The binder covered a patch on a fragment of SH3 and multiple ankyrin repeat domains protein 3 (SHANK3) from Murinae, a scaffold protein of synapses. The patch took in the edge of a target strand and a neighbouring loop, where aromatic side chains lay among charged ones.

Target: GPGSEFDTRHETREDRTKRLFRHYTVGSYDSLTSHSDYVIDDKVAILQKRDHEGFGFVLRGAKAETPIEEFTPTPAFPALQYLESVDVEGVAWRAGLRTGDFLIEVNGVNVVKVGHKQVVGLIRQGGNRLVMKVVSVTR

Starting design, a 68-residue minibinder: MIIDGKEVTIRVFPLVSDSDDDNEENTKQLLQLSITDPKGKKTVYSVLLMNKKQAKKFIKELMDILLD

Predicted starting complex, target first:
């Protein structure tokens, strides 16, 4: 038959491991996504602002009062908090952040399943400095 | 719940922003639908962002279908 069996046999161990992780994730969403894979791009942004300015983004996300522990990350919505907007040429924009980016870590703390107020508090604790790990998801 | 031998769940998460002006058009709700096959090996998720009115109507329509 055509090469799907032979193609899988030519995979490296690293490629097989990546496919196995994808299989678990794909098994979680594949039959409802019609034709497309999501492109997920991890980014780390280091923001430094002055006292008189903001970081230049609007954060939106779920409140802790909802059953956020029942949230399951998906490729289309990988975390509870995301950047609803990013000011063009603002601090966050210059650091590489874009509208729609989902927050994975704030100042080293995982925030994938963390409520909105707590994440705002984590951002405020850093004052004029903010380090975020985010993912950008495109289809 | 069980539909056609599959486990189906729906979760709704209201999404807030510090800069919302709090009218109905600016509210957002995350709806997460999951479907798990009978063996429990595969779960499929679908997610939608809707305003509050749309999310309530969507959940009601799904519940009418899924619970009957």
């Amino acid at each position: 038959g055509p090469g799907s069996e032979f193609d899988t046999r030519h995979e490296t161990r690293e490629d097989r491991t990546k496919r196995l992780f994808r299989h678990y994730t794909v098994g979680s969403y594949d039959s409802l996504t019609s034709h497309s894979d999501y492109v997920i791009d991890d980014k780390v942004a280091i923001l430094q602002k002055r006292d008189h300015e903001g970081f230049g983004f609007v954060l939106r996300g779920a409140k802790a009062e909802t059953p956020i522990e029942e949230f399951t990350p998906t490729p289309a919505f990988p975390a509870l908090q995301y950047l609803e907007s990013v000011d063009v040429e603002g601090v966050a924009w210059r650091a590489g952040l874009r509208t729609g980016d989902f927050l994975i870590e704030v100042n080293g703390v995982n925030v994938v399943k963390v409520g909105h107020k707590q994440v705002v508090g984590l951002i405020r604790q850093g004052g004029n400095r903010l380090v975020m790990k985010v993912v950008s998801v495109t289809r | 719940m069980i539909i056609d031998g599959k486990e189906v769940t729906i979760r709704v998460f209201p999404l807030v922003s510090d800069s919302d002006d709090d009218n109905e058009e600016n509210t957002k709700q995350l709806l997460q639908l999951s479907i798990t096959d009978p063996k429990g090996k595969k779960t499929v998720y679908s997610v939608l962002l809707m305003n509050k009115k749309q999310a309530k109507k969507f959940i009601k329509e799904l519940m009418d279908i899924l619970l009957d």

All the structures and binding effects described here were computed, and none was measured at the bench. Each round made swaps in the binder and compared the result with the best design so far.

Round 1 tried V16E/D18S/D20E. The binder's V16 lay against target K63 and H116, its D18 grazed L59, H116 and V120, and its D20 formed a salt bridge with R60. Predicted binding stayed about level, so the starting design was retained. In a shifted pose, E16 also reached target K117 and S18 hydrogen-bonded to the L59 backbone, while E20 lost the bridge. Gains and losses may have cancelled.

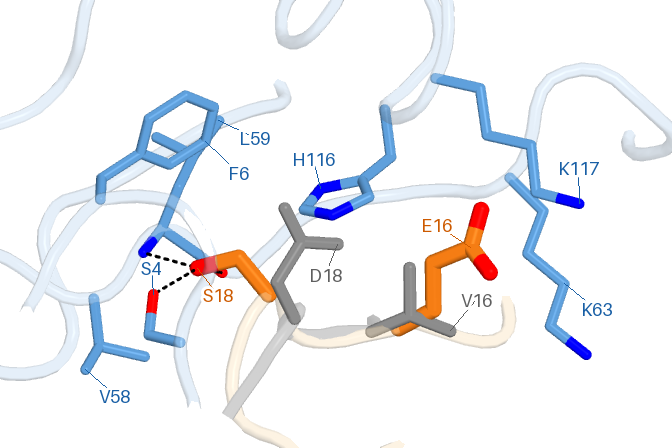
V16E and D18S near target L59, K63, H116 and K117, with the old binder laid onto the new pose (old side chains gray, new ones orange, target residues blue). Here and below, any dashes link polar atoms that lie close in one sampled model; the description keeps to bonds found in a majority of the models.

Round 2 tested F13Y/D21E/T27W. F13, on the binder's second strand, touched target E70 and F71, while loop residues D21 and T27 had no lasting partner. The set was predicted to boost binding and was carried forward. The pose moved, with Y13 against target T66 and F71, W27 against K63, and E21 just brushing K117. The large tryptophan ring plausibly reached a lysine that threonine could not.

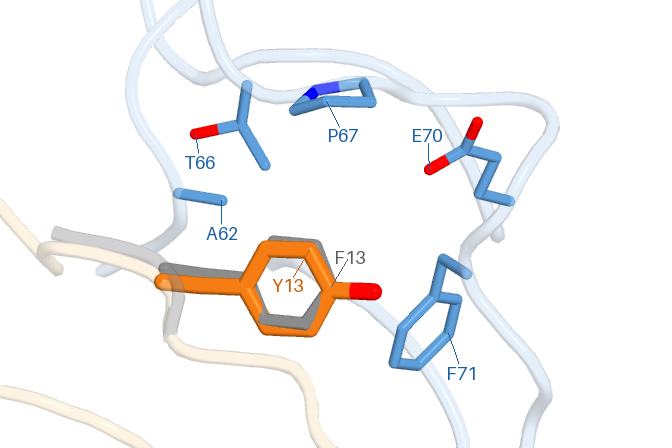
F13Y near target T66, E70 and F71, with the old binder laid onto the new pose.

Round 3 applied Y13F/W27T, undoing the swaps that lay against target T66, F71 and K63. The modelled interaction got weaker, and the reversal was dropped. F13 kept only F71, and T27 held nothing. Since the binder's E21 remained, Y13, W27 or both seemed to contribute to the earlier gain.

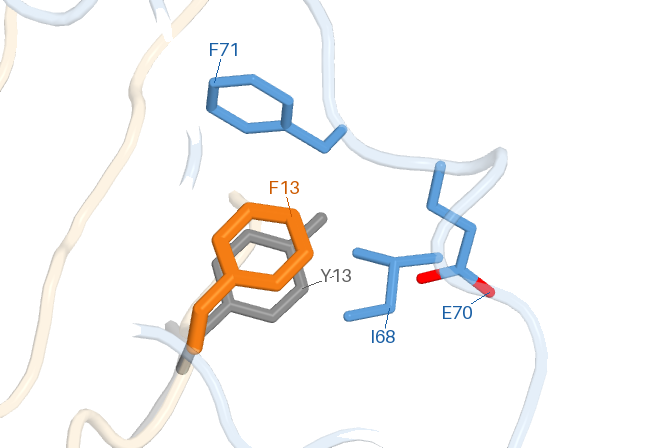
Y13F near target I68, E70 and F71, with the old binder laid onto the new pose.

In round 4 came E21G/Y45F. The binder's E21 barely met target K117, and Y45, on its fourth strand, rested on T72 and T74. This design was predicted to bind far better and became the best so far. G21 made no steady contact, but the pose shifted and F45 settled on T17, K18 and F21 of a target helix. Binder D4 also gained a salt bridge with R13. Without its hydroxyl, the ring may have suited a less polar site, though the glycine could have shared the credit.

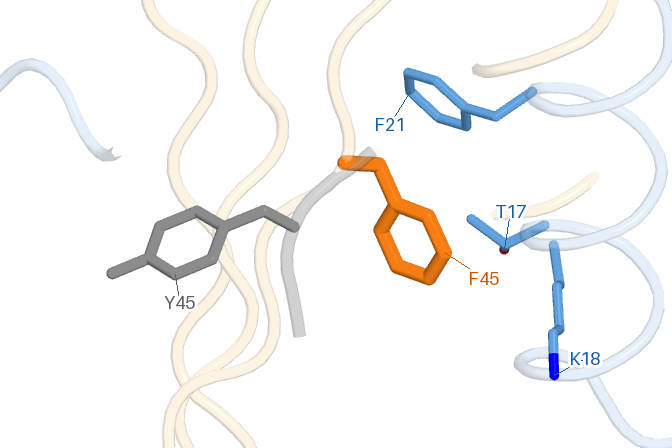
Y45F near target T17, K18 and F21, with the old binder laid onto the new pose.

Round 5 combined K6V/Y13Q/L33F. The binder's K6 grazed target E14, Y13 lay on F71 and hydrogen-bonded to its backbone, and L33 touched F21. The swaps were expected to hurt badly and were discarded. Q13 moved to target A62 and T66, V6 had no partner, and F33 stayed on F21. Losing the aromatic contact with F71 was one possible cause, as was the broken bridge from binder D4 to R13.

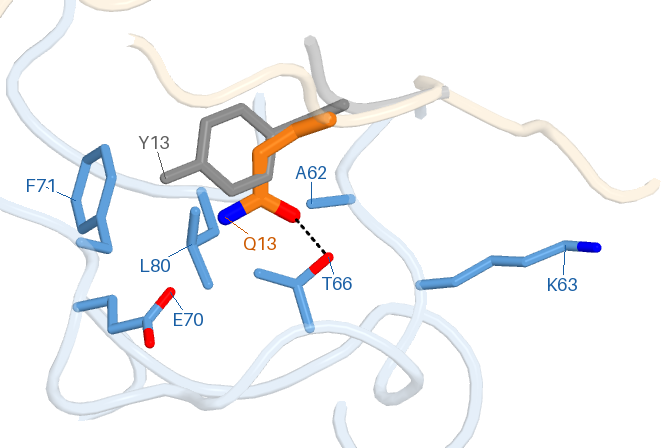
Y13Q among target A62, T66, E70 and F71.

Round 6 paired D20E/F58L. The binder's D20 bridged to target R60, and F58, on its helix, pressed on L20, F21 and Y24. The pair was predicted to diminish binding and was not kept. E20 again lost the bridge, and L58 no longer reached F21. Because D20E had been tolerated among the swaps of round 1, the missing ring was a reasonable suspect, but it was not isolated.

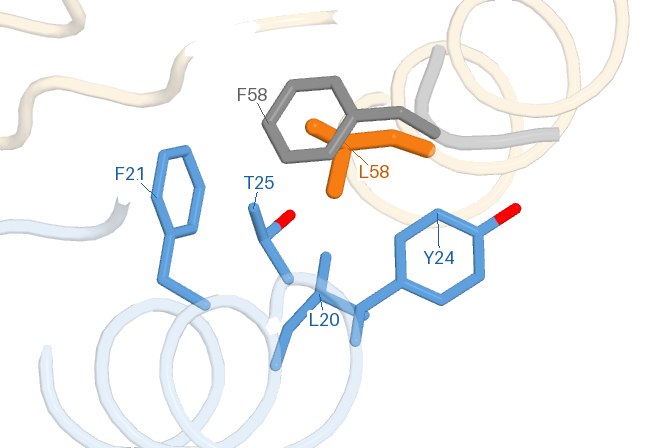
F58L facing target L20, F21 and Y24.

Round 7 made the single swap K42R on the fourth strand, where the lysine only skimmed target T72. The modelled interaction got stronger, and R42 joined the best design so far. It hydrogen-bonded to T72, probably helped by arginine's longer reach and broad donor group. Elsewhere, binder W27 regained target K63 and F45 picked up D30 and S31.

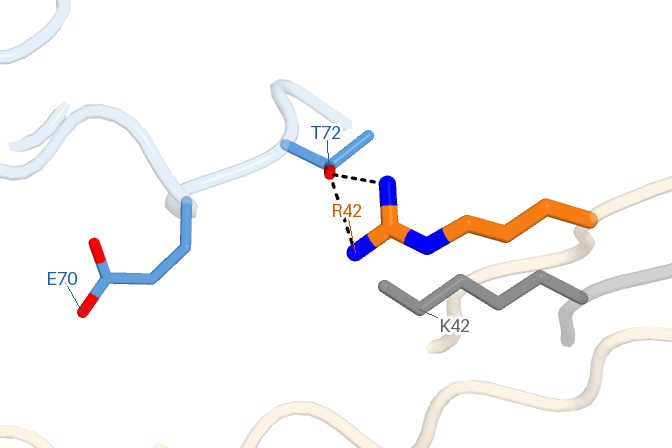
K42R beside target E70 and T72.

Round 8 tried F45H at a ring now nestled against target F21, D30, S31 and L32. The design was predicted to bind much worse and was set aside. The pose shifted, and H45 lay on T72 and T74, where the original tyrosine had been. Both polar rings ending up there suggested that the site by F21 preferred a nonpolar side chain.

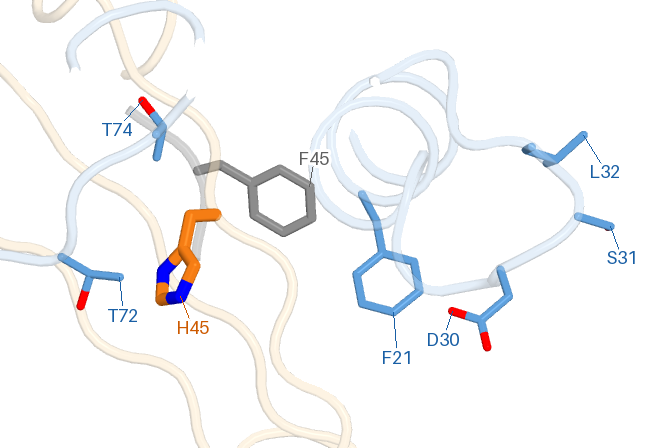
F45H with target F21, D30, S31, L32, T72 and T74.

Round 9 tested Q54E, at a binder helix position touching target Y24. The swap was expected to hurt, so the glutamine stayed. E54 still touched Y24, and the local contacts did not explain the result, although a charge beside an aromatic ring may have been costly to shield from water.

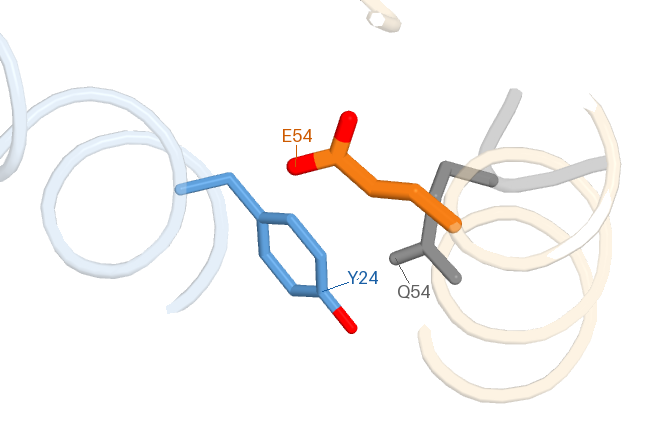
Q54E next to target Y24.

Round 10 brought L66R, near the end of the binder's helix, where leucine made slight contact with target R13. Modelled binding weakened, and the swap was dropped. R66 made equally slight contact. Repulsion between the arginines was conceivable, but the contacts gave no clear reason.

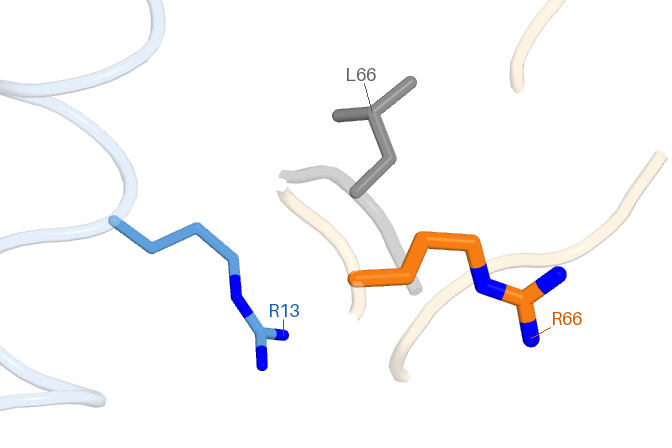
L66R next to target R13.

Round 11 introduced R11W/K57W. The binder's R11 lay against target E70, and its K57 against Y24. The pair was predicted to diminish binding and was not adopted. W11 stayed on E70, and W57 added L20 to Y24. The extra bulk apparently did not make up for other changes, such as removing a positive charge beside the acidic E70.

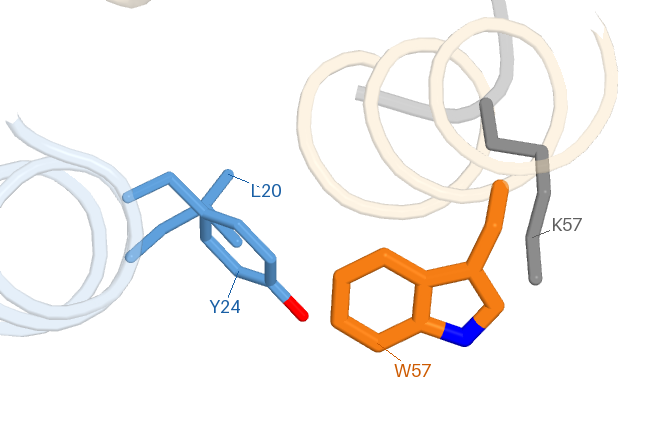
K57W facing target L20 and Y24.

Round 12 tried L15Y/K57R/I65M. The binder's L15 lay along target R60, G61 and A62 and touched F77, K57 touched Y24, and I65 sat on R13, R16 and L20. The modelled interaction got far weaker, and the set was discarded. Y15 added target L80 and Y82, R57 kept Y24, and M65 slid to R16 and T17, losing a backbone hydrogen bond to R13. The tyrosine may have crowded its site, or methionine may have fitted less snugly than branched isoleucine.

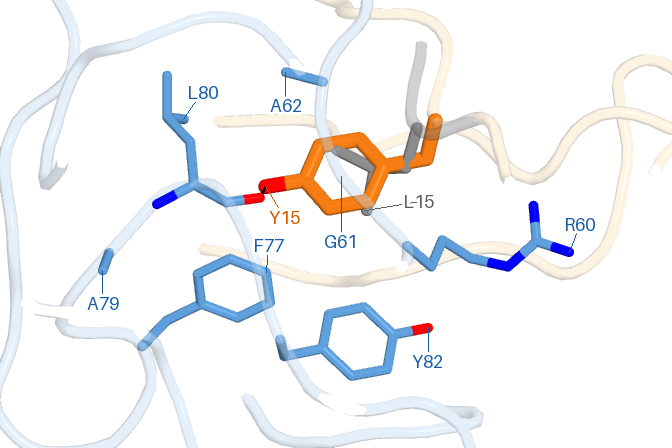
L15Y among target R60, G61, A62, F77, L80 and Y82.

Round 13 tested D20I/F45L, replacing the binder's salt bridge to target R60 and its ring against F21, D30, S31 and L32. This design was predicted to bind worse and was not kept. I20 only grazed target E84, while L45 held K18 and F21 but missed the loop from D30 to L32. Leucine perhaps filled the site less well than a flat ring, though the lost bridge could also have mattered.

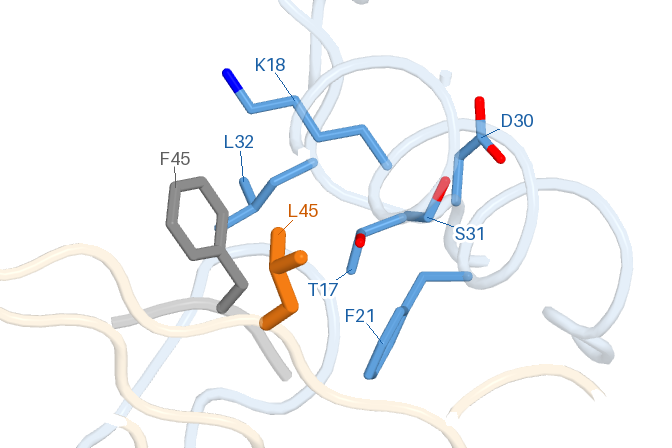
F45L with target K18, F21, D30, S31 and L32.

Round 14 combined S46A/M50Y/I65M. The binder's S46 hydrogen-bonded to target D30 and T74, M50 touched V26, and I65 sat on R13, R16 and L20. The swaps were expected to hurt severely and were left behind. A46 lost the hydrogen bonds, Y50 had no steady partner, and M65 traded packing on R13 for T17. The missing serine hydroxyl was a plausible cause, but I65M had also been in the poor set of round 12.

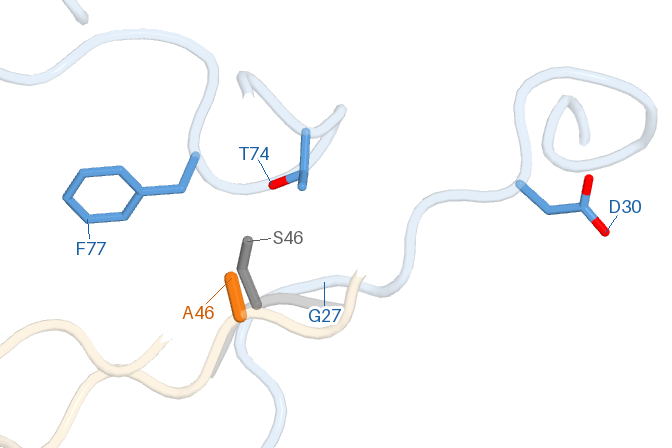
S46A near target G27, D30, T74 and F77.

Round 15 made I3V/Q32F/K57A. The binder's I3 brushed target R13, Q32 touched F71 and hydrogen-bonded to the T72 backbone, and K57 lay on Y24. Binding was predicted to diminish, so the best design so far stood. V3 touched R13, F32 spread over I68, E70 and F71 without the hydrogen bond, and A57 hardly reached Y24. The added packing seemingly did not repay these losses, which included binder K28's bridge to target E84.

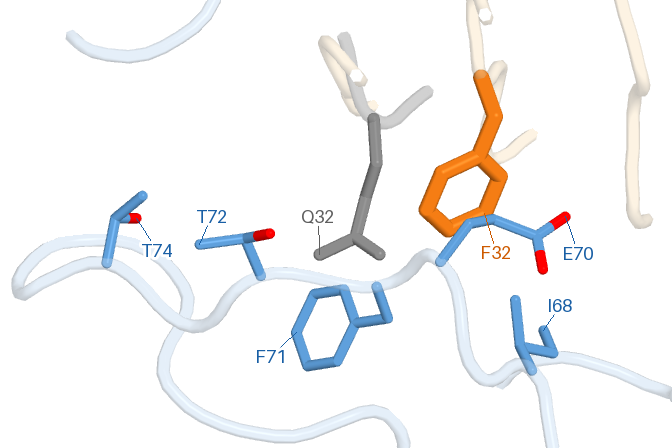
Q32F among target I68, E70, F71 and T72.

Round 16 tried V16A/L33I. The binder's V16 paired its backbone with target G61 and leaned on K63 and H116, while L33 touched F21. The modelled interaction weakened, and neither swap was kept. A16 preserved the backbone pairing but lost K63, and I33 stayed on F21. Alanine was probably too short to cover the lysine, and it also favors strands less than valine does.

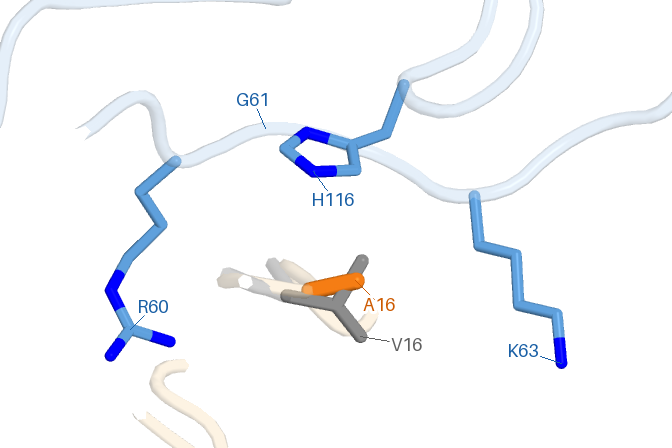
V16A near target G61, K63 and H116.

Round 17 paired D18N/L30R. The binder's D18 hydrogen-bonded to target H116 and bridged to R124, and its L30 rested on F71 and F77. The design was predicted to bind far worse and was dropped. Neutral N18 lost the bridge and bonded to the L59 backbone, while R30 kept only F77. Removing an acid near an arginine and putting a charge between aromatic rings could each have been costly.

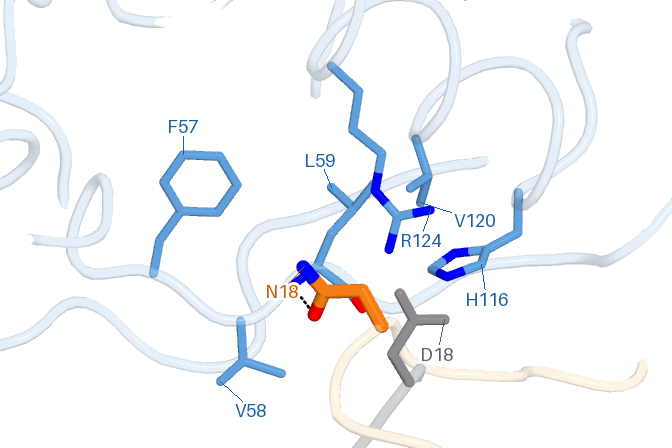
D18N among target L59, H116, V120 and R124.

Round 18 tested L48A. This fourth-strand leucine touched target V26 and made backbone hydrogen bonds with T25 and V26. The swap was expected to make little difference, and the leucine was retained. A48 lost those contacts and met F77, while binder F45 moved toward T17 and K18. The interface seemed able to rearrange around the smaller residue.

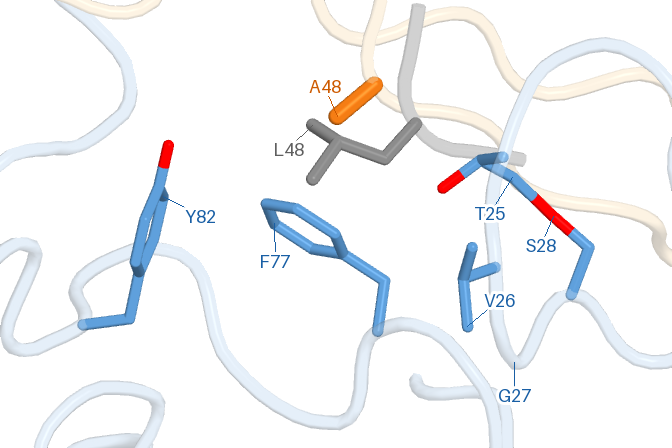
L48A near target T25, V26 and F77.

Round 19 applied V16Q/F45Q/F58W. The binder's V16 leaned on target K63 and H116, F45 on F21 and the loop from D30 to L32, and F58 on L20, F21 and Y24. The modelled interaction became much weaker, and the set was discarded. In a shifted pose, Q16 added K117 and W58 added a hydrogen bond to the L20 backbone, but Q45 kept only a new backbone pairing with Y29. That fitted a preference for a nonpolar residue at 45, although the other swaps may have contributed.

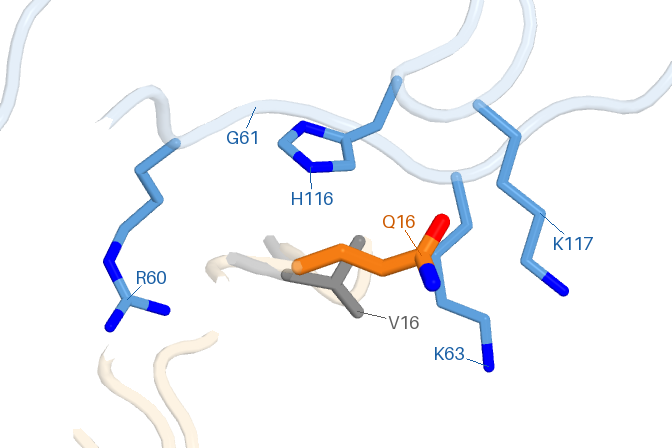
V16Q near target G61, K63, H116 and K117.

The best design overall came from round 7. It differed from the start by F13Y/D21G/T27W/K42R/Y45F and was predicted to bind far better, with a confidently modelled interface.

Final design: MIIDGKEVTIRVYPLVSDSDGDNEENWKQLLQLSITDPKGKRTVFSVLLMNKKQAKKFIKELMDILLD

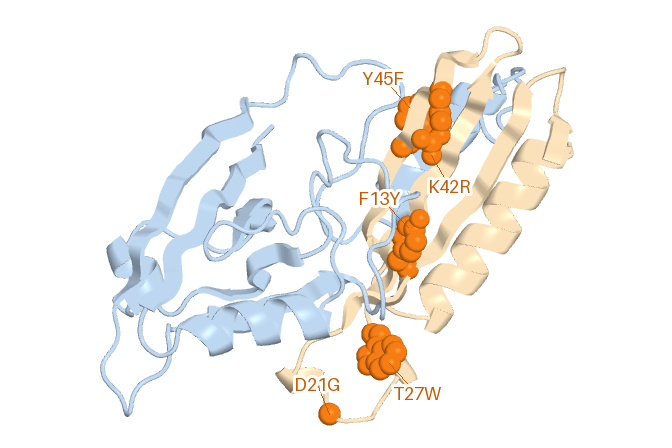
The whole final complex, with the target pale blue, the binder pale orange and side chains that differ from the start as orange spheres.

For this target, the predictions favored a binder strand running along R60 to K63, with leucine at binder position 15 and valine at 16. Aspartates at 18 and 20 met target R124 and R60, and tryptophan at 27 covered K63. Along the target loop from I68 to F77, the favored binder residues were tyrosine at 13, leucine at 30, glutamine at 32, arginine at 42 and serine at 46. The target helix bearing L20, F21 and Y24 favored nonpolar packing from phenylalanines at binder positions 45 and 58 and isoleucine at 65.

Single swaps gave the firmest evidence, supporting R42 and F45 in the binder, showing position 48 to be tolerant, and arguing against glutamate at 54 and arginine at 66. The other preferences rested on combined swaps and were less certain. Above all, the predictions favored avoiding polar residues at 45, and they gave no support to trading existing hydrogen bonds or salt bridges for extra bulk.